Biochemist: Let's begin with the surface being covered. The binder lies across a helical patch on ejaculatory bulb-specific protein 3 from the cricket *Anabrus simplex*: greasy side chains in the middle, basic ones around them, and loops carrying acidic residues at one edge. The binder is an 87-residue minibinder whose first two helices make the contacts.
Target sequence: MSRTAVLCVVLAVLGLTSAEDKYTDKYDSIDLKGVLTNDRLRNLYVNCLLGTVTKCPEDVKALKSILPEALETNCAKCSEKQKQTMREIAVYLKKNHPADFEKLAEKYDPDGIYRARHPEI
Starting binder: GLAQLVSNFYYLFQQYYLHAVAEDDDDDLDDDEADALFDREFDDFSRQYYQYIRDDGDDDGADRLSPAAAPMRPRFREEFIAEAAAQ

The two are predicted to dock like this:
Amino acid sequence: MSRTAVLCVVLAVLGLTSAEDKYTDKYDSIDLKGVLTNDRLRNLYVNCLLGTVTKCPEDVKALKSILPEALETNCAKCSEKQKQTMREIAVYLKKNHPADFEKLAEKYDPDGIYRARHPEI
Amino acid sequence: GLAQLVSNFYYLFQQYYLHAVAEDDDDDLDDDEADALFDREFDDFSRQYYQYIRDDGDDDGADRLSPAAAPMRPRFREEFIAEAAAQ
Repeated sequence: MSRTAVLCVVLAVLGLTSAEDKYTDKYDSIDLKGVLTNDRLRNLYVNCLLGTVTKCPEDVKALKSILPEALETNCAKCSEKQKQTMREIAVYLKKNHPADFEKLAEKYDPDGIYRARHPEI
Repeated sequence: GLAQLVSNFYYLFQQYYLHAVAEDDDDDLDDDEADALFDREFDDFSRQYYQYIRDDGDDDGADRLSPAAAPMRPRFREEFIAEAAAQ
């Protein structure tokens, strides 16, 4: 085994090649609470996440792609801002739009793992 | 700041307006009718978004977006759509 191959294995074991595997911050500036407080925008985003519509904004497509992993891993690959946003959105939806919240929770947190870790929801 | 607030306003309006146009599925509007629809949608969204910002406790943000201080209404519907598509 060459020294280069050994070094690649060691770096992989230490996680240096994947230690900074975080979700993109490209959409962090988007006001998701502003989306969810508007009835038309909320319905669009919820329907996109549920898969009942096919033409979806780019930020919700990105969210859809990461949401299963994020909820299962307690947002392990999220920035602190993204973790806080996830909690705030969940609290808002459960309080103000419980039917939408339950549909999303059934699809994305079916075992209640994320909700059990966040009793404030 | 103000730049981020304006950016969010237009991005959310873009999604709001494009969804309304797609849901209506009416391709027979002439330019005047399409412009009137755009103006109505812009006014409706502006009113809802200003209220949201104020209700969220960002009175400074709401004041800066108020009709007197808000960004100018997009002058032409086609320019707005082209600008949104470039993003």

Structural biologist: A caution first: these binders exist only as computed models, none has been made or tested, and every binding effect we discuss is a prediction. In the starting model, helix 1 lays Q4, N8, Y11, L12, Q15, Y16 and H19 along the target. Helix 2 adds E41, Q48, Y49, Y52 and D56. That is our first template.

Biochemist: Trial 1 is N8→S + F45→Y + D56→S, one change on helix 1 and two on helix 2. What happens?

Structural biologist: The design is predicted to bind much more weakly, so the template stays. In the template, N8's side chain hydrogen-bonds to the backbone of the target's S29 and D31, F45 grazes N38 and L41, and D56 forms a salt bridge with K33. The variant's pose is too uncertain to read new contacts. Serine carries no charge to pair with K33, which may contribute, but the three changes can't be separated.

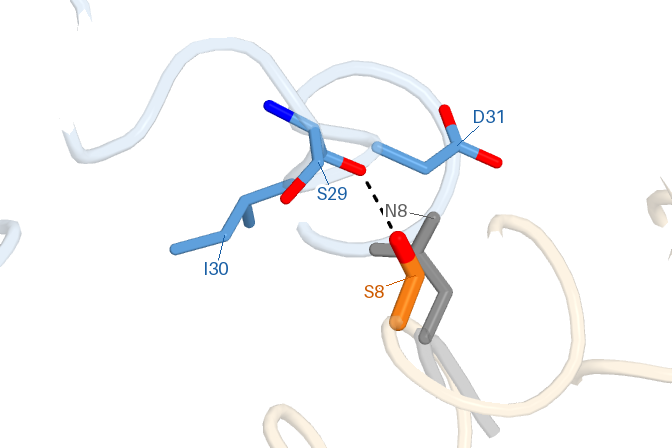
Close-up of N8→S, with the old side chain in gray, the new one in orange and target residues S29, I30 and D31 in blue. Throughout, dashed lines are the polar contacts of just the one model drawn; a bond that most other predictions lack is treated as absent in the text.

Biochemist: Trial 2 is Y11→F + E41→Y + Y49→R. Y11 is on helix 1, the others on helix 2.

Structural biologist: The predicted effect is strongly negative, and nothing is carried forward. The template's Y11 packs on the target's I30 and D59 and hydrogen-bonds to D59; E41 pairs with R40, and Y49 hydrogen-bonds to D31. The new interface isn't reliably placed. Phenylalanine keeps the ring but lacks the hydroxyl, so a lost polar contact is a plausible part of the cause.

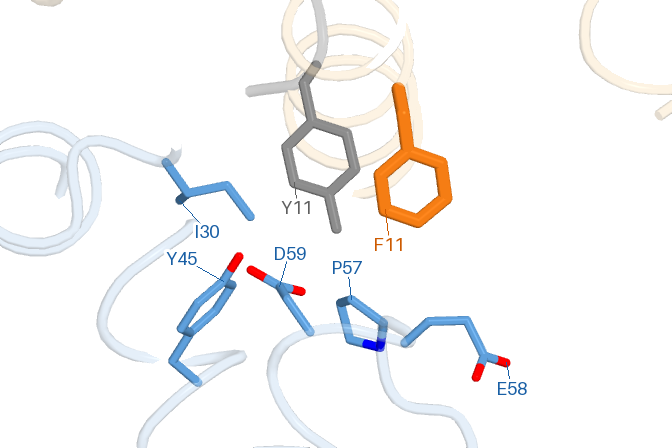
Close-up of Y11→F with target residues I30, Y45, P57, E58 and D59.

Biochemist: Trial 3 combines L12→G + A20→D on helix 1 with Y52→N on helix 2.

Structural biologist: The modelled interaction gets far weaker, and the template is unchanged. L12 normally packs on the target's G34, V35 and L41, while A20 only brushes R40. Y52 packs on D31, K33, G34 and T37, and hydrogen-bonds to D31 and to G34's backbone. The model gives no dependable replacement contacts. Glycine has no side chain to fill L12's place, probably a serious loss, though not one this trial isolates.

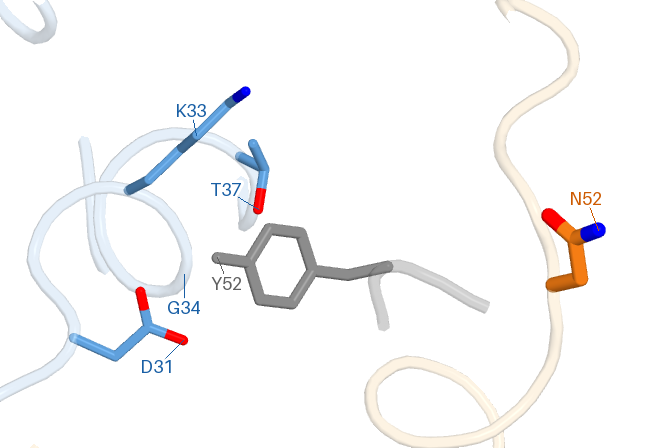
Close-up of Y52→N, laid onto the earlier design's pose, with target residues D31, K33, G34 and T37.

Biochemist: Trial 4 stays on helix 1: L12→I + Y16→W.

Structural biologist: This too is predicted to weaken binding by a large margin, so L12 and Y16 remain. Y16 packs on the target's N38, R40 and L41, and its own backbone hydrogen-bonds to R40. With the variant's pose unresolved, we can't say what replaces those contacts. Both new residues are hydrophobic, so a mismatch in shape is a reasonable guess.

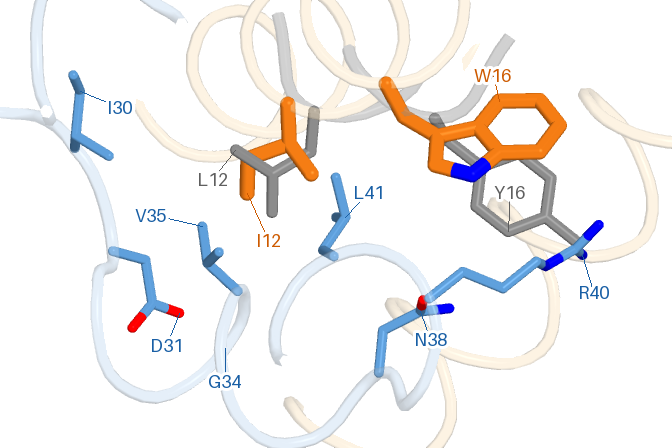
Close-up of L12→I and Y16→W with target residues I30, D31, G34, V35, N38, R40 and L41.

Biochemist: Trial 5 is Y11→L + Y52→T, one change on each contacting helix.

Structural biologist: Predicted binding drops sharply; the template holds. Y11 had been touching I30 and D59, and Y52 the stretch from D31 to T37. Neither replacement can be placed with confidence. Both changes remove an aromatic ring, which likely costs packing surface, but the trial doesn't tell us which matters more.

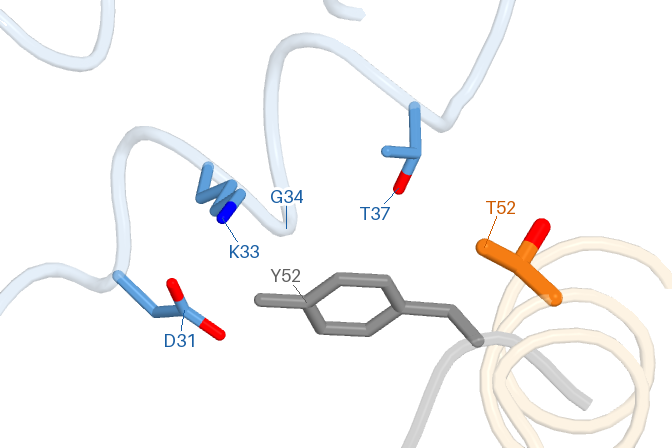
Close-up of Y52→T with target residues D31, K33, G34 and T37.

Biochemist: Trial 6 is Y16→I on helix 1 + Y49→A on helix 2.

Structural biologist: The modelled interaction again becomes much weaker, and neither change is kept. The template has Y16 against N38, R40 and L41, and Y49 hydrogen-bonded to D31. The contacts after the change are unclear. Alanine's side chain can't form a hydrogen bond, so the link to D31 is one likely casualty.

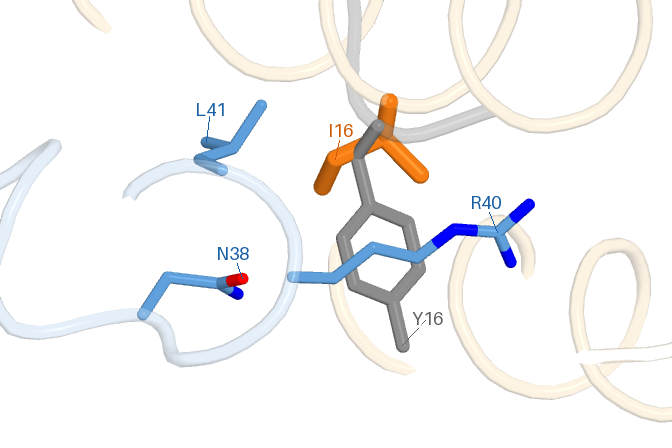
Close-up of Y16→I with target residues N38, R40 and L41.

Biochemist: Trial 7 is L12→F + Y52→R.

Structural biologist: It is predicted to bind far more weakly, and this time the contacts are readable. F12 still packs on the target's V35 and L41 and reaches I30 and D31, but leaves G34. R52 gains a salt bridge with D31, yet loses its packing on K33 and its bond to G34's backbone. Elsewhere, Y49 lets go of D31 and D56 of K33. Arginine's positive charge next to K33 may be part of the problem. The template stands.

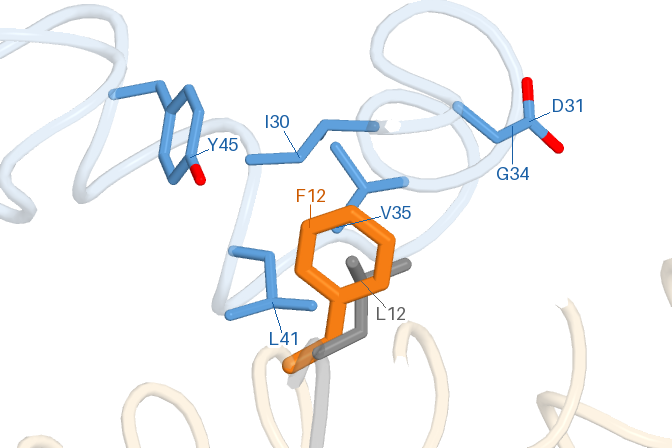
Close-up of L12→F with target residues I30, D31, G34, V35, L41 and Y45.

Biochemist: Trial 8 is L12→I + Q15→M on helix 1, with E41→R on helix 2.

Structural biologist: The predicted effect is strongly negative, so all three are dropped. The binder shifts on the target. I12 keeps only V35, M15 trades P57 for L41, and N8 loses its hydrogen bonds to the backbone of S29 and D31. R41 now sits near the target's R40, where E41 had made a salt bridge. That swap of attraction for repulsion is the clearest suspect, though not a proven one.

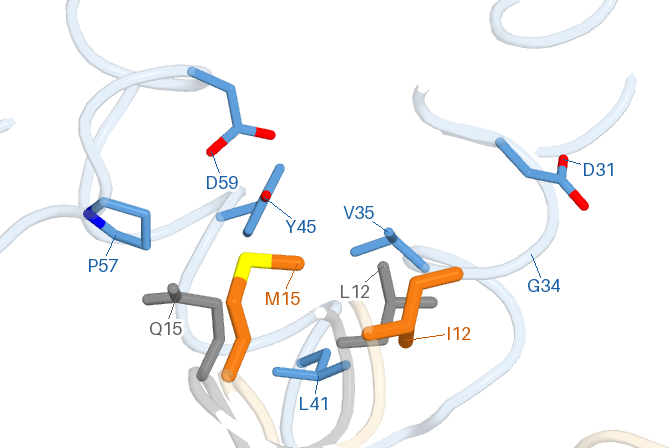
Close-up of L12→I and Q15→M with target residues D31, G34, V35, L41, Y45, P57 and D59.

Biochemist: Trial 9 is Y11→R + F45→E + Q48→S.

Structural biologist: Binding is predicted to weaken greatly, and the template is retained. Y11 had packed on I30 and D59, F45 had lightly touched N38 and L41, and Q48 had hydrogen-bonded to N38. The new pose can't be trusted in detail. Arginine could in principle attract D59, but it gives up the ring that covered I30, a possible reason for the loss.

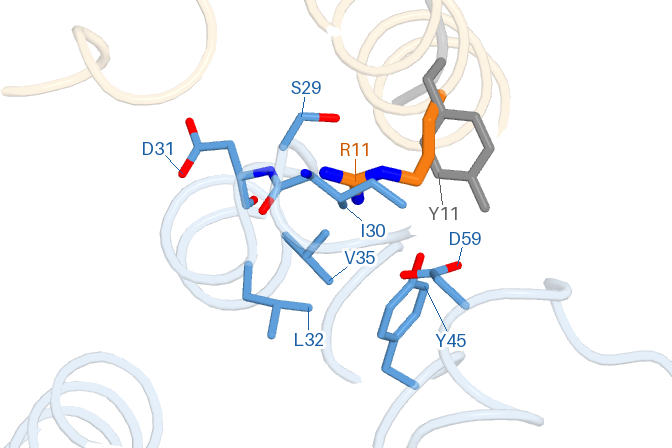
Close-up of Y11→R, laid onto the earlier design's pose, with target residues S29, I30, D31, L32, V35, Y45 and D59.

Biochemist: Trial 10 is Q4→S near the start of helix 1, A22→D near its end, and R77→K on helix 3.

Structural biologist: The design is predicted to bind much more weakly; nothing carries over. Q4's side chain had hydrogen-bonded to S29's backbone, and S4 only grazes S29. Serine is polar but shorter, so it may not reach. D22 makes slight contact with K55, and residue 77 touches nothing steadily before or after. Contacts from L12 to G34, Y49 to D31 and Y52 to K33 also disappear.

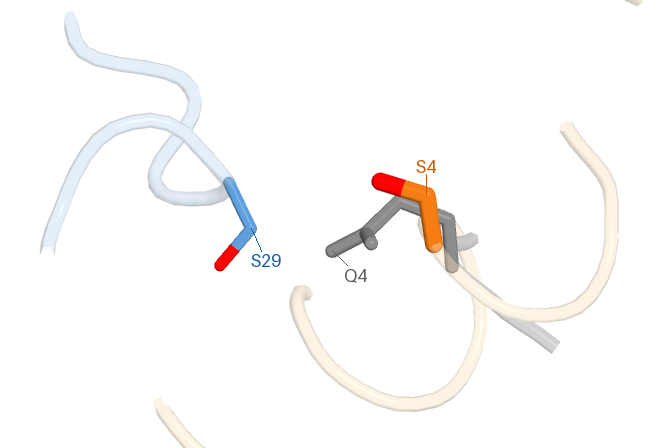
Close-up of Q4→S with target residue S29.

Biochemist: Trial 11 is L12→V + A20→R + F45→H.

Structural biologist: Another large predicted loss, leaving the template as it was. L12 had filled the space by G34, V35 and L41, A20 had been at the edge of R40, and F45 near N38 and L41. No replacement contact is certain. Valine is smaller than leucine, so thinner packing is one possible explanation among three changes.

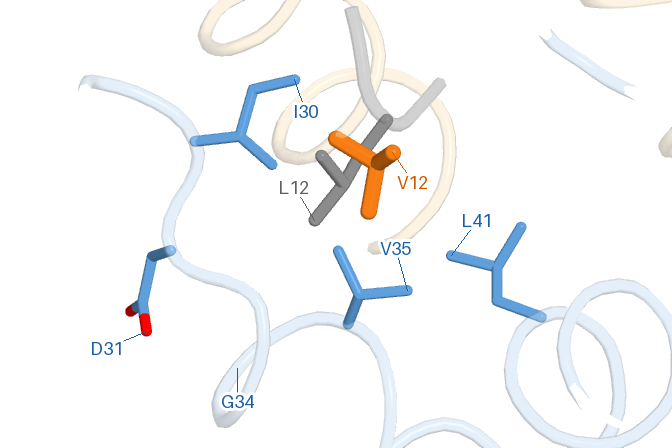
Close-up of L12→V with target residues I30, D31, G34, V35 and L41.

Biochemist: Trial 12 is H19→L late in helix 1 + E83→L on helix 3.

Structural biologist: This pair is predicted to strengthen binding, and both changes enter the template. L19 packs on the target's R40 and L44, just as H19 did. Residue 83 has no steady target contact either way, while Q87 gains a hydrogen bond to K55. Leucine may suit L44 because both are hydrophobic, but the contacts don't show which change helps.

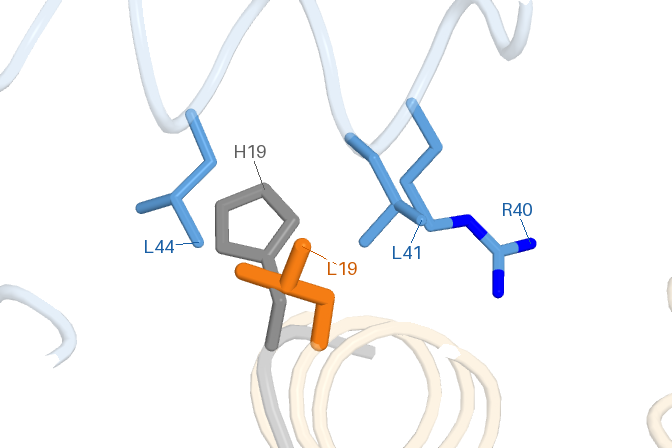
Close-up of H19→L with target residues R40, L41 and L44.

Biochemist: On that new template, trial 13 is Y16→D + A20→P + E41→M.

Structural biologist: The modelled interaction gets far weaker, so L19 and L83 stay and these three go. Y16 had packed on N38, R40 and L41, and E41 had paired with R40. The variant's interface is unresolved. Proline tends to disrupt a helix, and A20 lies within one, so damage to the binder's own fold is possible.

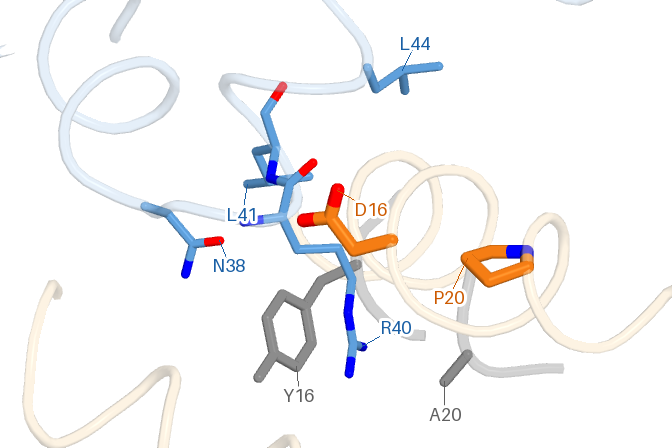
Close-up of Y16→D and A20→P, laid onto the earlier design's pose, with target residues N38, R40, L41 and L44.

Biochemist: Trial 14 is Q15→A on helix 1 + R64→N on helix 3.

Structural biologist: It is predicted to bind much more weakly, and the template doesn't move. Q15 had packed on the target's P57; A15 merely skims L41. Residue 64 has no steady target contact in either model. The binder shifts, and Q4, N8 and Y11 lose hydrogen bonds to S29's backbone and to D59. Alanine is probably too short to hold P57, though R64→N can't be excluded.

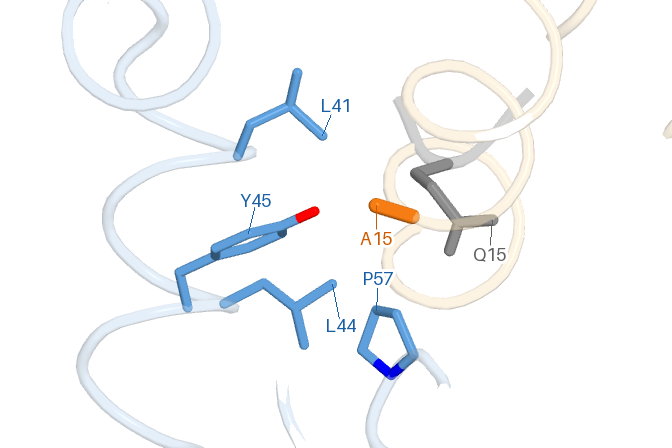
Close-up of Q15→A with target residues L41, L44, Y45 and P57.

Biochemist: Trial 15 is L19→H, restoring the original residue, + D24→A in the loop after helix 1 + D56→E on helix 2.

Structural biologist: The predicted effect is positive, so all three are carried forward alongside L83. H19 packs on R40 and L44, as L19 did, and A24 touches nothing steadily, like D24 before it. E56 keeps the salt bridge with the target's K33 and also packs on it, while Q87 loses its bond to K55. Glutamate is longer with the same charge, which may explain the added contact, but the gain belongs to the set.

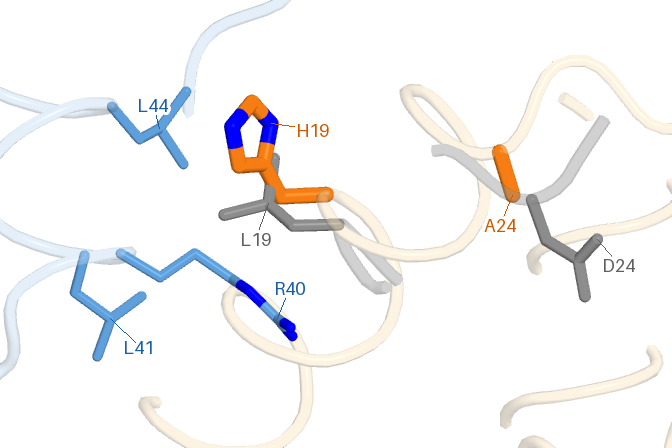
Close-up of L19→H and D24→A with target residues R40, L41 and L44.

Biochemist: Trial 16 puts tryptophan at two tyrosine positions: Y16→W + Y52→W.

Structural biologist: Predicted binding falls steeply, and both tyrosines stay. W16 still packs on N38, R40 and L41, but the backbone hydrogen bond to R40 is gone. W52 keeps D31, K33 and G34, yet loses T37 and both of Y52's hydrogen bonds. Tryptophan has no hydroxyl, so bulk alone apparently doesn't compensate here.

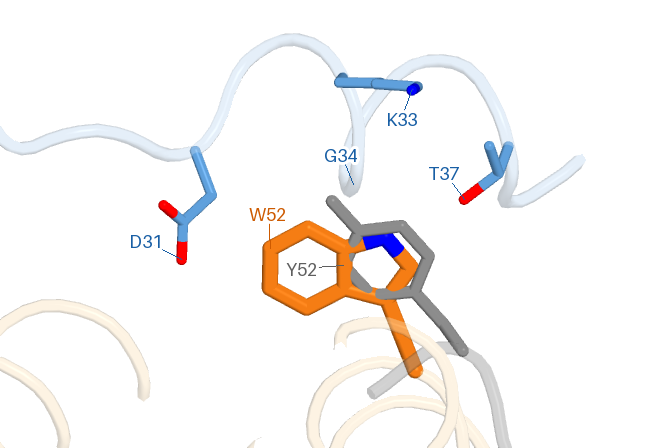
Close-up of Y52→W with target residues D31, K33, G34 and T37.

Biochemist: Trial 17 is Q4→M + Y16→Q + E41→A.

Structural biologist: The design is predicted to bind far more weakly, and the template remains. The binder moves, and none of the three new residues keeps a steady target contact. N8 loses its packing on I30 and D31, and L12 loses G34. Alanine can't replace E41's charge pairing with R40, a likely contributor among several.

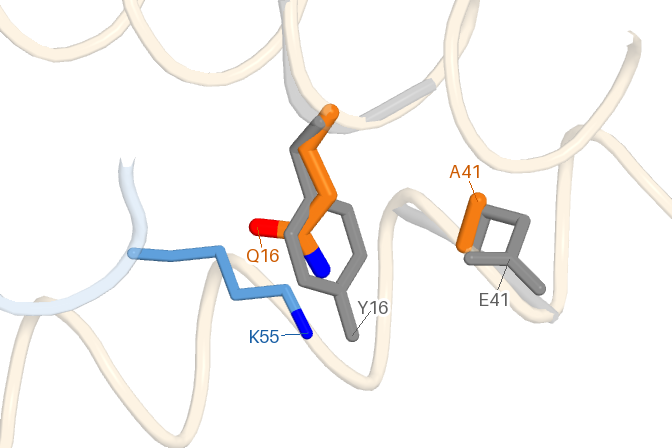
Close-up of Y16→Q and E41→A, with the old binder laid onto the new pose and target residue K55 drawn.

Biochemist: So which design finishes on top?

Structural biologist: The one from trial 15, predicted to bind far more tightly than the start. It differs by D24→A, D56→E and E83→L, with H19 back in place.
Final binder: GLAQLVSNFYYLFQQYYLHAVAEADDDDLDDDEADALFDREFDDFSRQYYQYIRDEGDDDGADRLSPAAAPMRPRFREEFIALAAAQ

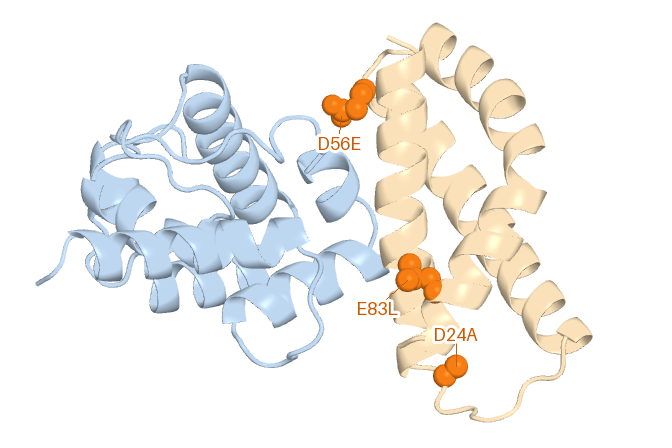
The whole final complex, target in pale blue and binder in pale orange, with the side chains that differ from the start as orange spheres.

Biochemist: What does this target want from a binder?

Structural biologist: The predictions favor leucine at 12, against G34, V35 and L41: glycine, valine, isoleucine and phenylalanine all appear in losing sets. They favor tyrosine at 11, 16 and 52, where a ring packs and, at 11 and 52, hydrogen bonds form as well. Y49 also looks worth keeping for D31. Near the loops, Q4 and N8 suit the backbone of S29, and Q15 suits P57.

Acids belong opposite the basic residues: E41 for R40, and glutamate at 56 for K33. Position 19 is more forgiving, since histidine and leucine each appear in an improving set. Avoid positive charge at 41, short side chains at 4 and 15, and trading the tyrosines for other residues, even large aromatic ones. Most of these changes were tried together, so treat each lesson as a strong hint, not an isolated effect. The gains that came with changes at 24 and 83, away from the interface, remain unexplained by contacts.